# Editing a nanobody against a Thermomonosporaceae ATP-binding protein

The target is an ATP-binding protein from Thermomonosporaceae.

Target sequence: MEWTLTYPGLPAMVPAARAFVRAMLEETPRAEDVELVTSELVANSLRHTPAGLSGGTFTVAVTVRHGWARVAVTDSGSGDWRHAASRPGDDEEYGRGLLIVEVCADKAGHDVAEDGQTMWAEFTWRIR

Starting nanobody, numbered sequentially rather than by an antibody scheme: EVQLVESGGGLVQAGGSLRLSCAASGFTYRLYKMYWYRQAPGKEREWVAAINYYGNTDYADSVKGRFTISRDNSKNTVYLQMNSLKPEDTAVYYCNVAVVDDDDTAYEYWGQGTQVTVSS

Folding the sequences together gives this model.
């Protein structure tokens, strides 16, 4: 099953994105991990892509299957992510957010296209 | 405080095997991932293998099929079984752990390293 929601590119939307992901994974043992990773992926999108610029958006996609889930955060697709270059002092906080993704997700990555960037993470669990 | 103690390094002939251990203490957090890295003389440190809290594993391409990472949660210990060793595997092997605390803050800790030397 797959669900997709698009949000205004505002930090105030992070709680809504977290609640959406939590609700889709509530019955799984990974809901807390997915929720935390989603907030880090959204924060990264707002800091480093056009999603955080005036009029920008981000899209959260959640896919849930038997013993497996994926969350993906896609920016607005304006295409010029080089304007999201790190600011002075951001490297340590940026590295800490990526460490949260590495700890809590089983796999993660990103796909860069002309029309935007998608950051994604995958989660597995044992079915009984 | 978290402490990591590696053991099991040594000298071995090519084709041989070694088992590295990393004993962790001071953990109070459930969300953690444990890693092995290695650094050969004059080279950059490289990732070797990882195992997460749930037991899911991943490996660098250069060691797939030869190395196996495993963990014993009752002892807070991670292992690296290294088979079919090659001279290219000669390096200092480091244990590393990443944790997420109750405030959703991530921390990283490193061991002191253990030497592995593979002779021709």
């Amino acid at each position: 099953m797959e669900w997709t929601l698009t949000y205004p590119g505002l930090p105030a939307m992070v709680p809504a994105a977290r609640a959406f992901v939590r609700a889709m994974l509530e019955e799984t043992p990974r809901a807390e991990d997915v929720e935390l990773v989603t907030s880090e992926l959204v924060a990264n999108s707002l800091r480093h892509t056009p999603a955080g610029l005036s009029g920008g958006t981000f899209t959260v996609a959640v896919t849930v299957r038997h013993g497996w889930a994926r969350v993906a955060v896609t920016d607005s697709g304006s295409g010029d992510w080089r304007h999201a270059a790190s600011r002075p002092g951001d490297d340590e906080e940026y590295g800490r957010g990526l460490l949260i993704v590495e700890v809590c997700a089983d796999k993660a990555g990103h796909d860069v296209a002309e029309d935007g960037q998608t950051m994604w993470a995958e989660f597995t669990w044992r079915i009984r | 405080e978290v402490q990591l103690v590696e053991s099991g390094g040594g000298l071995v002939q090519a084709g041989g095997s070694l088992r590295l251990s990393c004993a962790a203490s001071g953990f109070t957090y459930r969300l953690y991932k444990m890693y092995w890295y290695r650094q050969a003389p004059g080279k950059e440190r490289e990732w070797v293998a990882a195992i997460n809290y749930y037991g899911n594993t991943d490996y660098a391409d250069s060691v797939k099929g030869r190395f196996t990472i495993s963990r014993d949660n009752s002892k807070n210990t991670v292992y690296l079984q290294m088979n079919s060793l090659k001279p290219e595997d000669t390096a200092v092997y480091y244990c590393n752990v990443a944790v997420v605390d109750d405030d959703d803050t991530a921390y990283e800790y490193w061991g002191q390293g253990t030497q592995v030397t593979v002779s021709s």

All structures and binding outcomes here are computed predictions, not measurements.

## Round 1: N52R and Y54S

It would seem that N52R with Y54S leaves predicted affinity lower. In the starting CDR2, N52 hydrogen-bonds to target D106, while Y54 lies against target R30 and hydrogen-bonds to target D33. The variant has no reliable pose, so the loss cannot be traced to either edit.

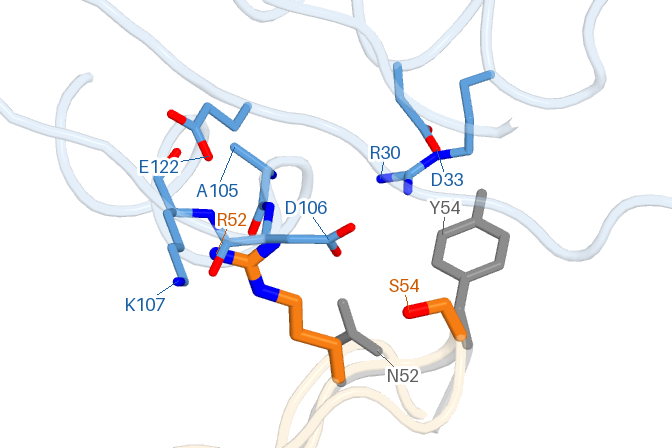
N52R and Y54S laid onto the earlier pose near target R30, D33 and D106, with old side chains gray, new ones orange and target residues blue. These views use one predicted model apiece and draw its polar contacts as dashes; the text goes by what most predictions agree on, which may be fewer bonds.

## Round 2: L31R and N52R

Evaluated together, L31R and N52R help predicted binding. R52 forms a salt bridge with target D106 and hydrogen-bonds to the backbone of target E102, A105 and D106. Arginine's reach and positive charge plausibly suit this acidic patch better than asparagine does. In CDR1, R31 only grazes the target, as leucine did, but now extends to target E32 and L36. Binder Y53 replaces Y54 as the hydrogen-bond partner of target D33. Both edits are carried forward.

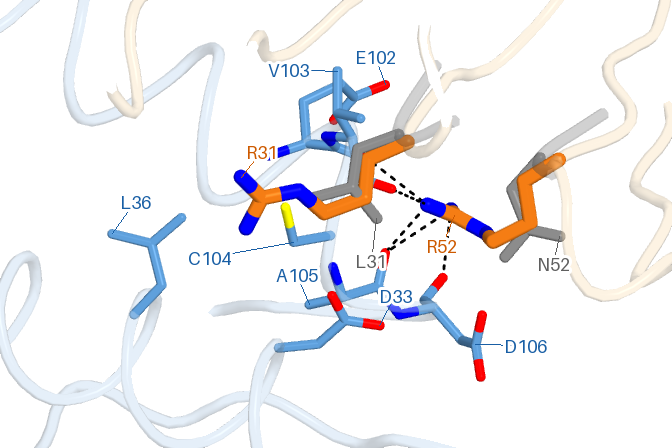
L31R and N52R near target D33, E102, A105 and D106.

## Round 3: Y32Q and V100W

Predicted binding under Y32Q and V100W is severely impaired. Binder Y32 only brushes target V103, but V100 in CDR3 nestles against target I100 and V103, on a helix. Tryptophan may be too bulky there, though the variant cannot be placed with confidence.

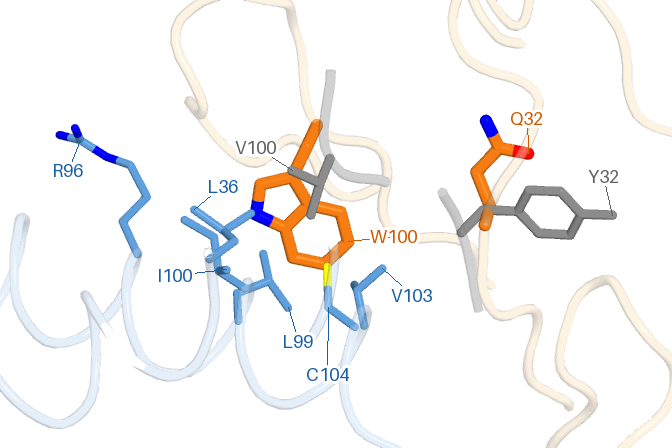
Y32Q and V100W laid onto the earlier pose near target I100 and V103.

## Round 4: R30T and V100P

With R30T and V100P, binding drops sharply, per the model. Threonine cannot keep binder R30's salt bridge to target E32, and proline may distort CDR3 where valine meets the helix. No dependable pose emerges to test either idea.

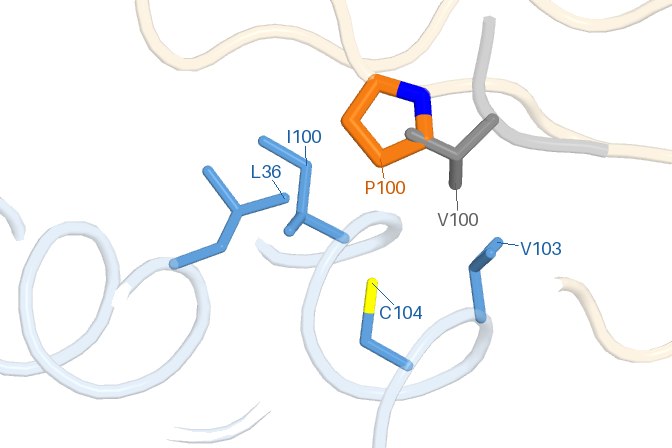
V100P near target L36, I100, V103 and C104.

## Round 5: R30Q and R31K

R30Q with R31K appears to leave predicted affinity about where it was. Binder Q30 loses the salt bridge to target E32, while K31 gains one to target D33. The exchange suggests that CDR1's positive charge can meet this acidic pair from either position. The best design so far is unchanged.

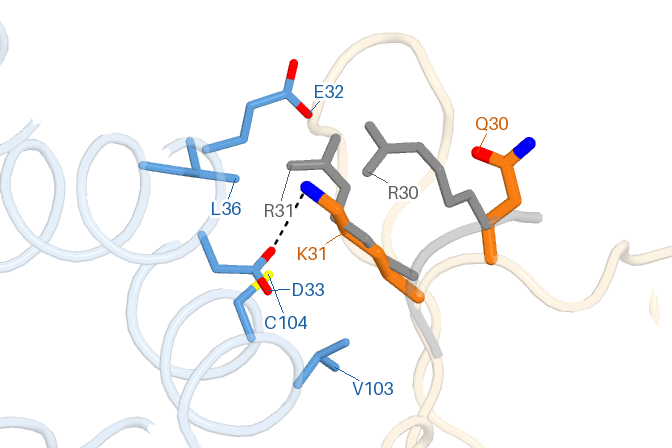
R30Q and R31K near target E32 and D33.

## Round 6: Y54H and D104G

Y54H and D104G together neither help nor hurt predicted binding appreciably. H54 keeps tyrosine's contact with target R30 and adds a hydrogen bond to it, while binder R31 gains salt bridges to target E32 and D33. In CDR3, glycine gives up most of D104's contact with target L36. Gains and losses may cancel, and neither edit is kept.

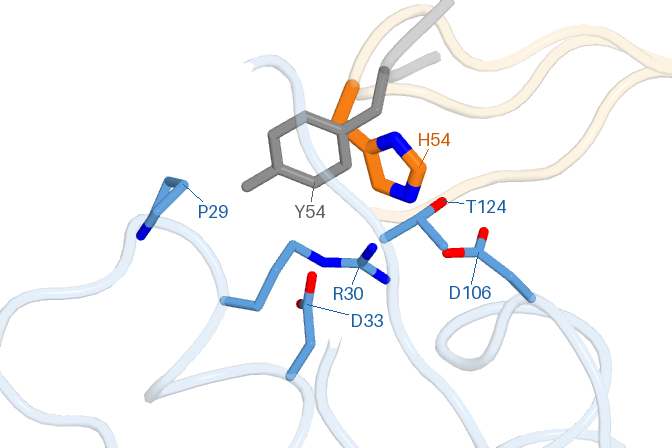
Y54H near target R30, D33 and D106.

## Round 7: R30W and R31E

Modelled binding under R30W and R31E is greatly weakened, and the pose is uncertain. The edits strip the positive charge from both CDR1 positions and introduce a negative one near target E32 and D33. Repulsion is a likely cause, although tryptophan's bulk could contribute.

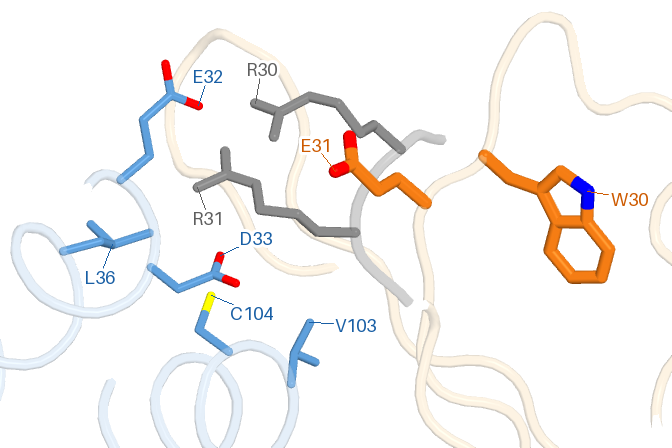
R30W and R31E near target E32, D33 and L36.

## Round 8: R31L and N56F

When R31L is tried with N56F, predicted binding falls steeply. Position 31 reverts to uncharged leucine, and phenylalanine cannot reproduce the hydrogen bonds from N56 in CDR2 to target D106 and T124. Both edits put hydrophobic groups near acidic residues, which may explain why no convincing pose is found.

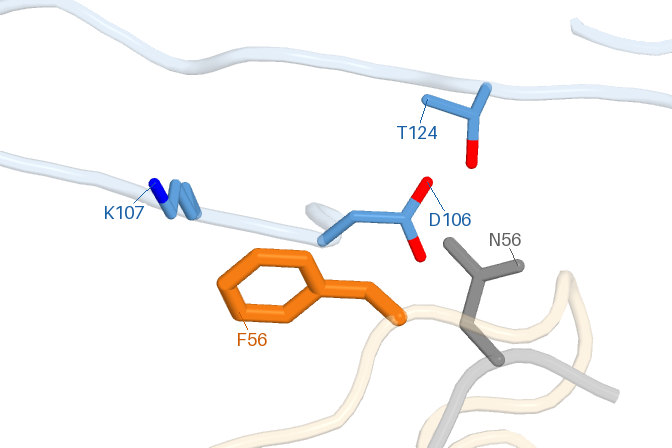
N56F near target D106, K107 and T124.

## Round 9: R31S and A106S

It would seem that R31S with A106S lowers predicted affinity. In CDR3, S106 keeps alanine's contact with target L99, adds target I100 and hydrogen-bonds to the backbone of target R96. However, the short S31 no longer reaches target E32, D33 or L36, and binder Y53 loses its hydrogen bond to D33. These losses apparently outweigh the new contacts.

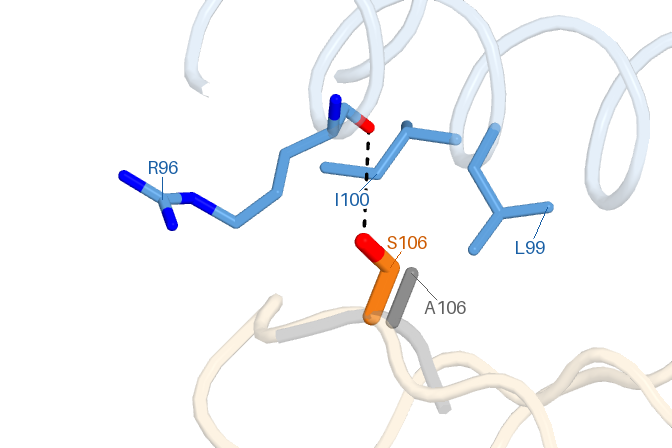
A106S near target R96, L99 and I100.

## Round 10: Y53F and A106K

Y53F and A106K, evaluated as a pair, hurt predicted binding. Phenylalanine lacks the hydroxyl that links binder Y53 to target D33. Lysine brings a charge to alanine's place beside hydrophobic target L99, near positive target R96. Either could be costly, but the pose is too uncertain to tell.

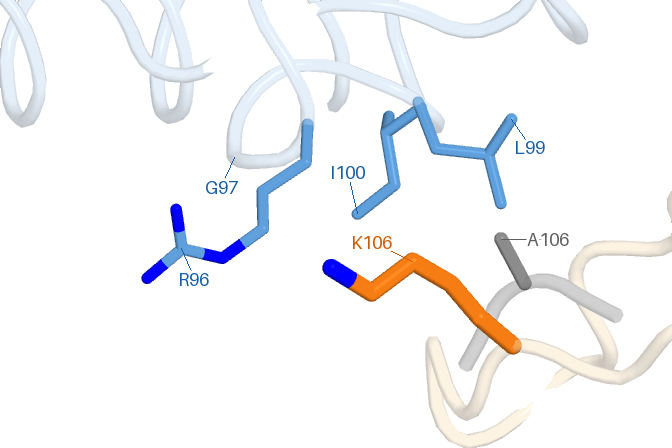
A106K near target R96, L99 and I100.

## Round 11: V100F and Y107K

Binding under V100F and Y107K is predicted to be much poorer, with no trustworthy pose. Binder Y107 in CDR3 only skims target L99, whereas V100 sits snugly against target I100 and V103. Crowding at position 100 is plausible, though losing the tyrosine may also matter.

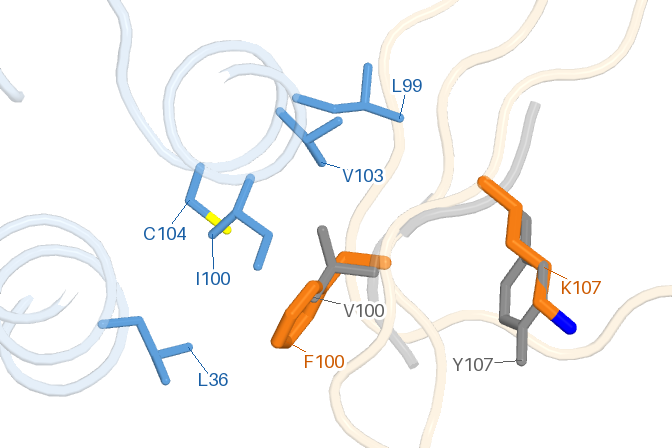
V100F and Y107K near target L99, I100 and V103.

## Round 12: Y54V and V100L

With Y54V and V100L, modelled binding drops. The edits remove the ring lying against target R30 and lengthen the side chain facing target I100 and V103. Even leucine may fit less well than valine, but the paired edit and an unresolved pose leave this open.

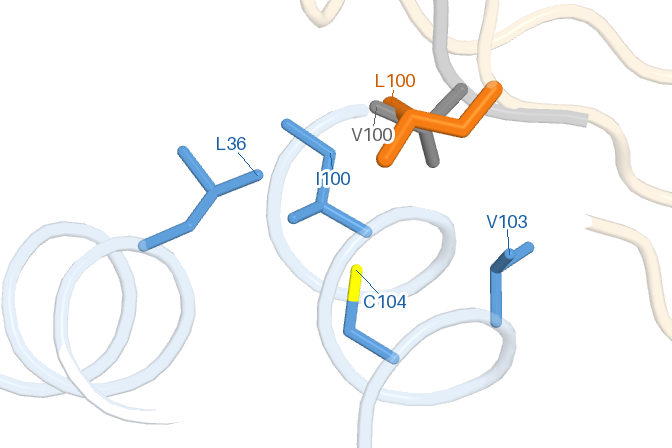
V100L near target L36, I100, V103 and C104.

## Round 13: Y54S and A106Y

Y54S with A106Y appears to leave predicted affinity much higher. Binder Y106 spreads across target R96, L99 and V103, where alanine reached only L99, so its ring probably covers the helix more fully. S54 gives up target R30 and hydrogen-bonds to target D106.

Neighbouring contacts adjust. Binder R52 shifts its salt bridge from target D106 to E102 and settles against target A105, while R31 meets target C104. The hydrogen bonds from binder Y35 to target E102 and from binder N56 to target T124 disappear. Both edits are carried forward. Y54S was also part of the loss in round 1, so its value may depend on the residues around it.

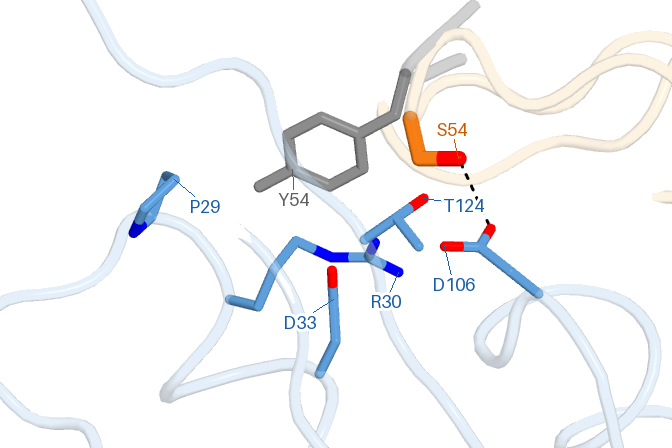
Y54S near target R30, D33 and D106.

## Round 14: R31L and A98G

Evaluated together, R31L and A98G badly hurt predicted binding and leave the pose in doubt. Binder R31 had rested against target C104, while A98 in CDR3 only brushed target V103. As in round 8, restoring leucine accompanies a large loss, which hints that arginine matters here. Glycine could also loosen CDR3.

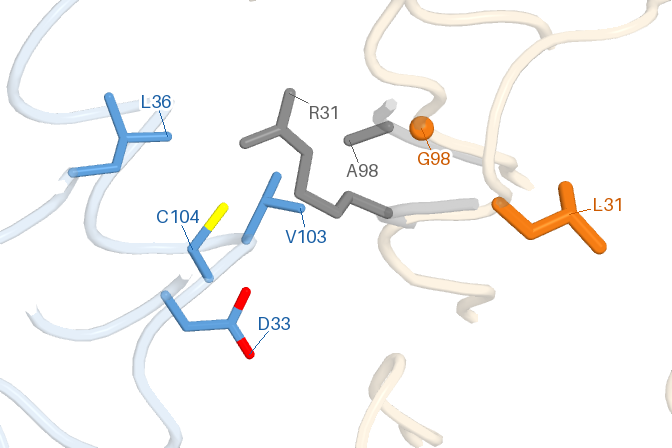
R31L and A98G laid onto the earlier pose near target D33, V103 and C104.

## Round 15: Y32V and D104G

Predicted binding under Y32V and D104G is impaired. Binder V32 still grazes target V103, G104 only skims target L36 and I100, and the pose shifts. Binder R31 gains a salt bridge to target D33, but binder R30, R52 and Y53 lose their links to target E32, A105 and D33, respectively. Since D104G was tolerated in round 6, the cause may lie in Y32V or the changed background.

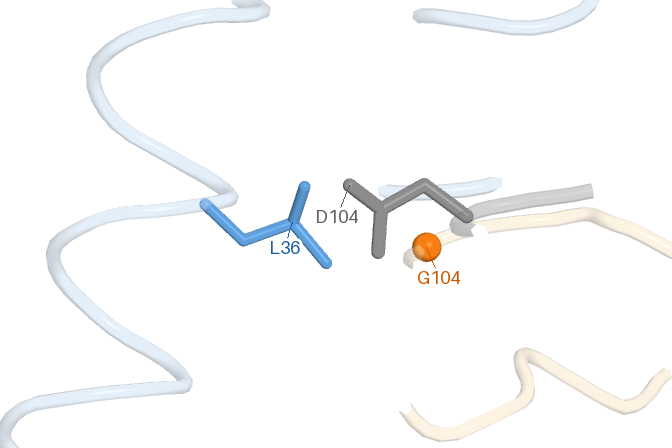
D104G near target L36.

## Round 16: T57I and T105R

With T57I and T105R, binding rises, per the model. Neither position 57 in CDR2 nor position 105 in CDR3 touches the target consistently, before or after, so the contacts do not explain the gain. Both edits are carried forward.

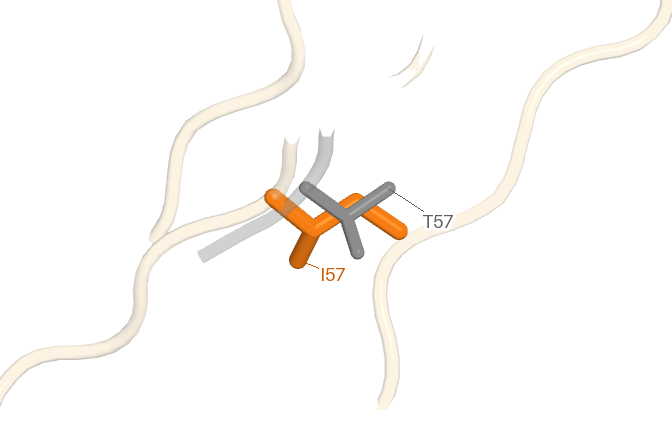
T57I, with no target residue close enough to be drawn.

## Round 17: V100F and Y106K

It would seem that V100F with Y106K leaves predicted affinity far lower. Binder F100 still meets target I100 and V103 but loses C104, and K106 retains only target L99 from tyrosine's broad footprint. Binder R52 also loses its hydrogen bond to the backbone of target D106. Binder R31 gains salt bridges to target E32 and D33, and Y35 regains its hydrogen bond to target E102, but these apparently cannot offset the reduced packing.

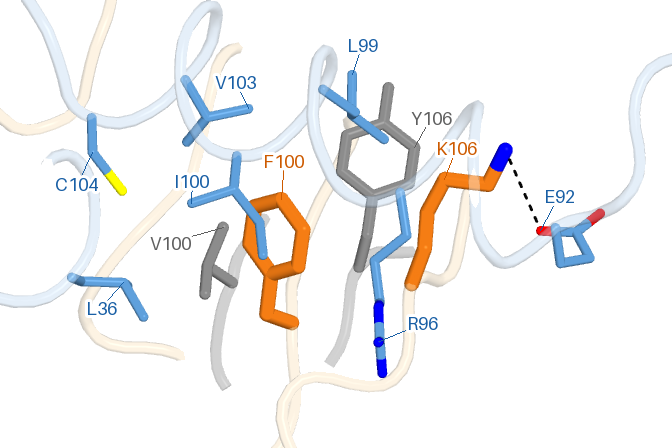
V100F and Y106K near target R96, L99, I100, V103 and C104.

## What this target wants from a binder

The best design overall comes from round 16 and carries L31R, N52R, Y54S, T57I, T105R and A106Y. It is predicted to bind far better than the start, with a confidently modelled interface.

Final sequence: EVQLVESGGGLVQAGGSLRLSCAASGFTYRRYKMYWYRQAPGKEREWVAAIRYSGNIDYADSVKGRFTISRDNSKNTVYLQMNSLKPEDTAVYYCNVAVVDDDDRYYEYWGQGTQVTVSS

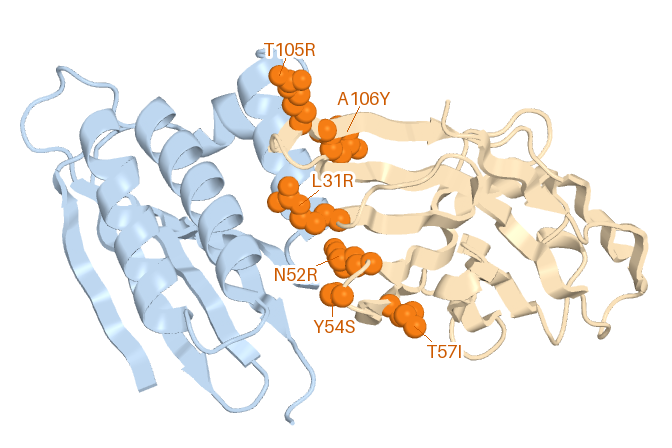
The final complex, with the target pale blue, the binder pale orange and side chains that differ from the start as orange spheres.

The predictions favor positive side chains facing the target's acidic residues. Binder R30 pairs with target E32, with R31 nearby, while binder K33 and R52 pair with target E102. R52 also reaches the adjoining target backbone. Polar CDR2 residues complete this part of the interface: Y53 hydrogen-bonds to target D33, and the small S54 and N56 meet target D106.

On the target's helical surface from R96 to C104, the predictions favor a compact valine at binder position 100 and a broad tyrosine at 106, with binder D104 resting against target L36 alongside. I57 and R105 accompany a predicted gain that remains unexplained.

The predictions argue against replacing binder V100 with a larger residue or proline, giving up the positive charge at 31, putting lysine at 106, or removing the polar groups at 53 and 56. Because every edit came with a partner, these are patterns across variants rather than isolated effects.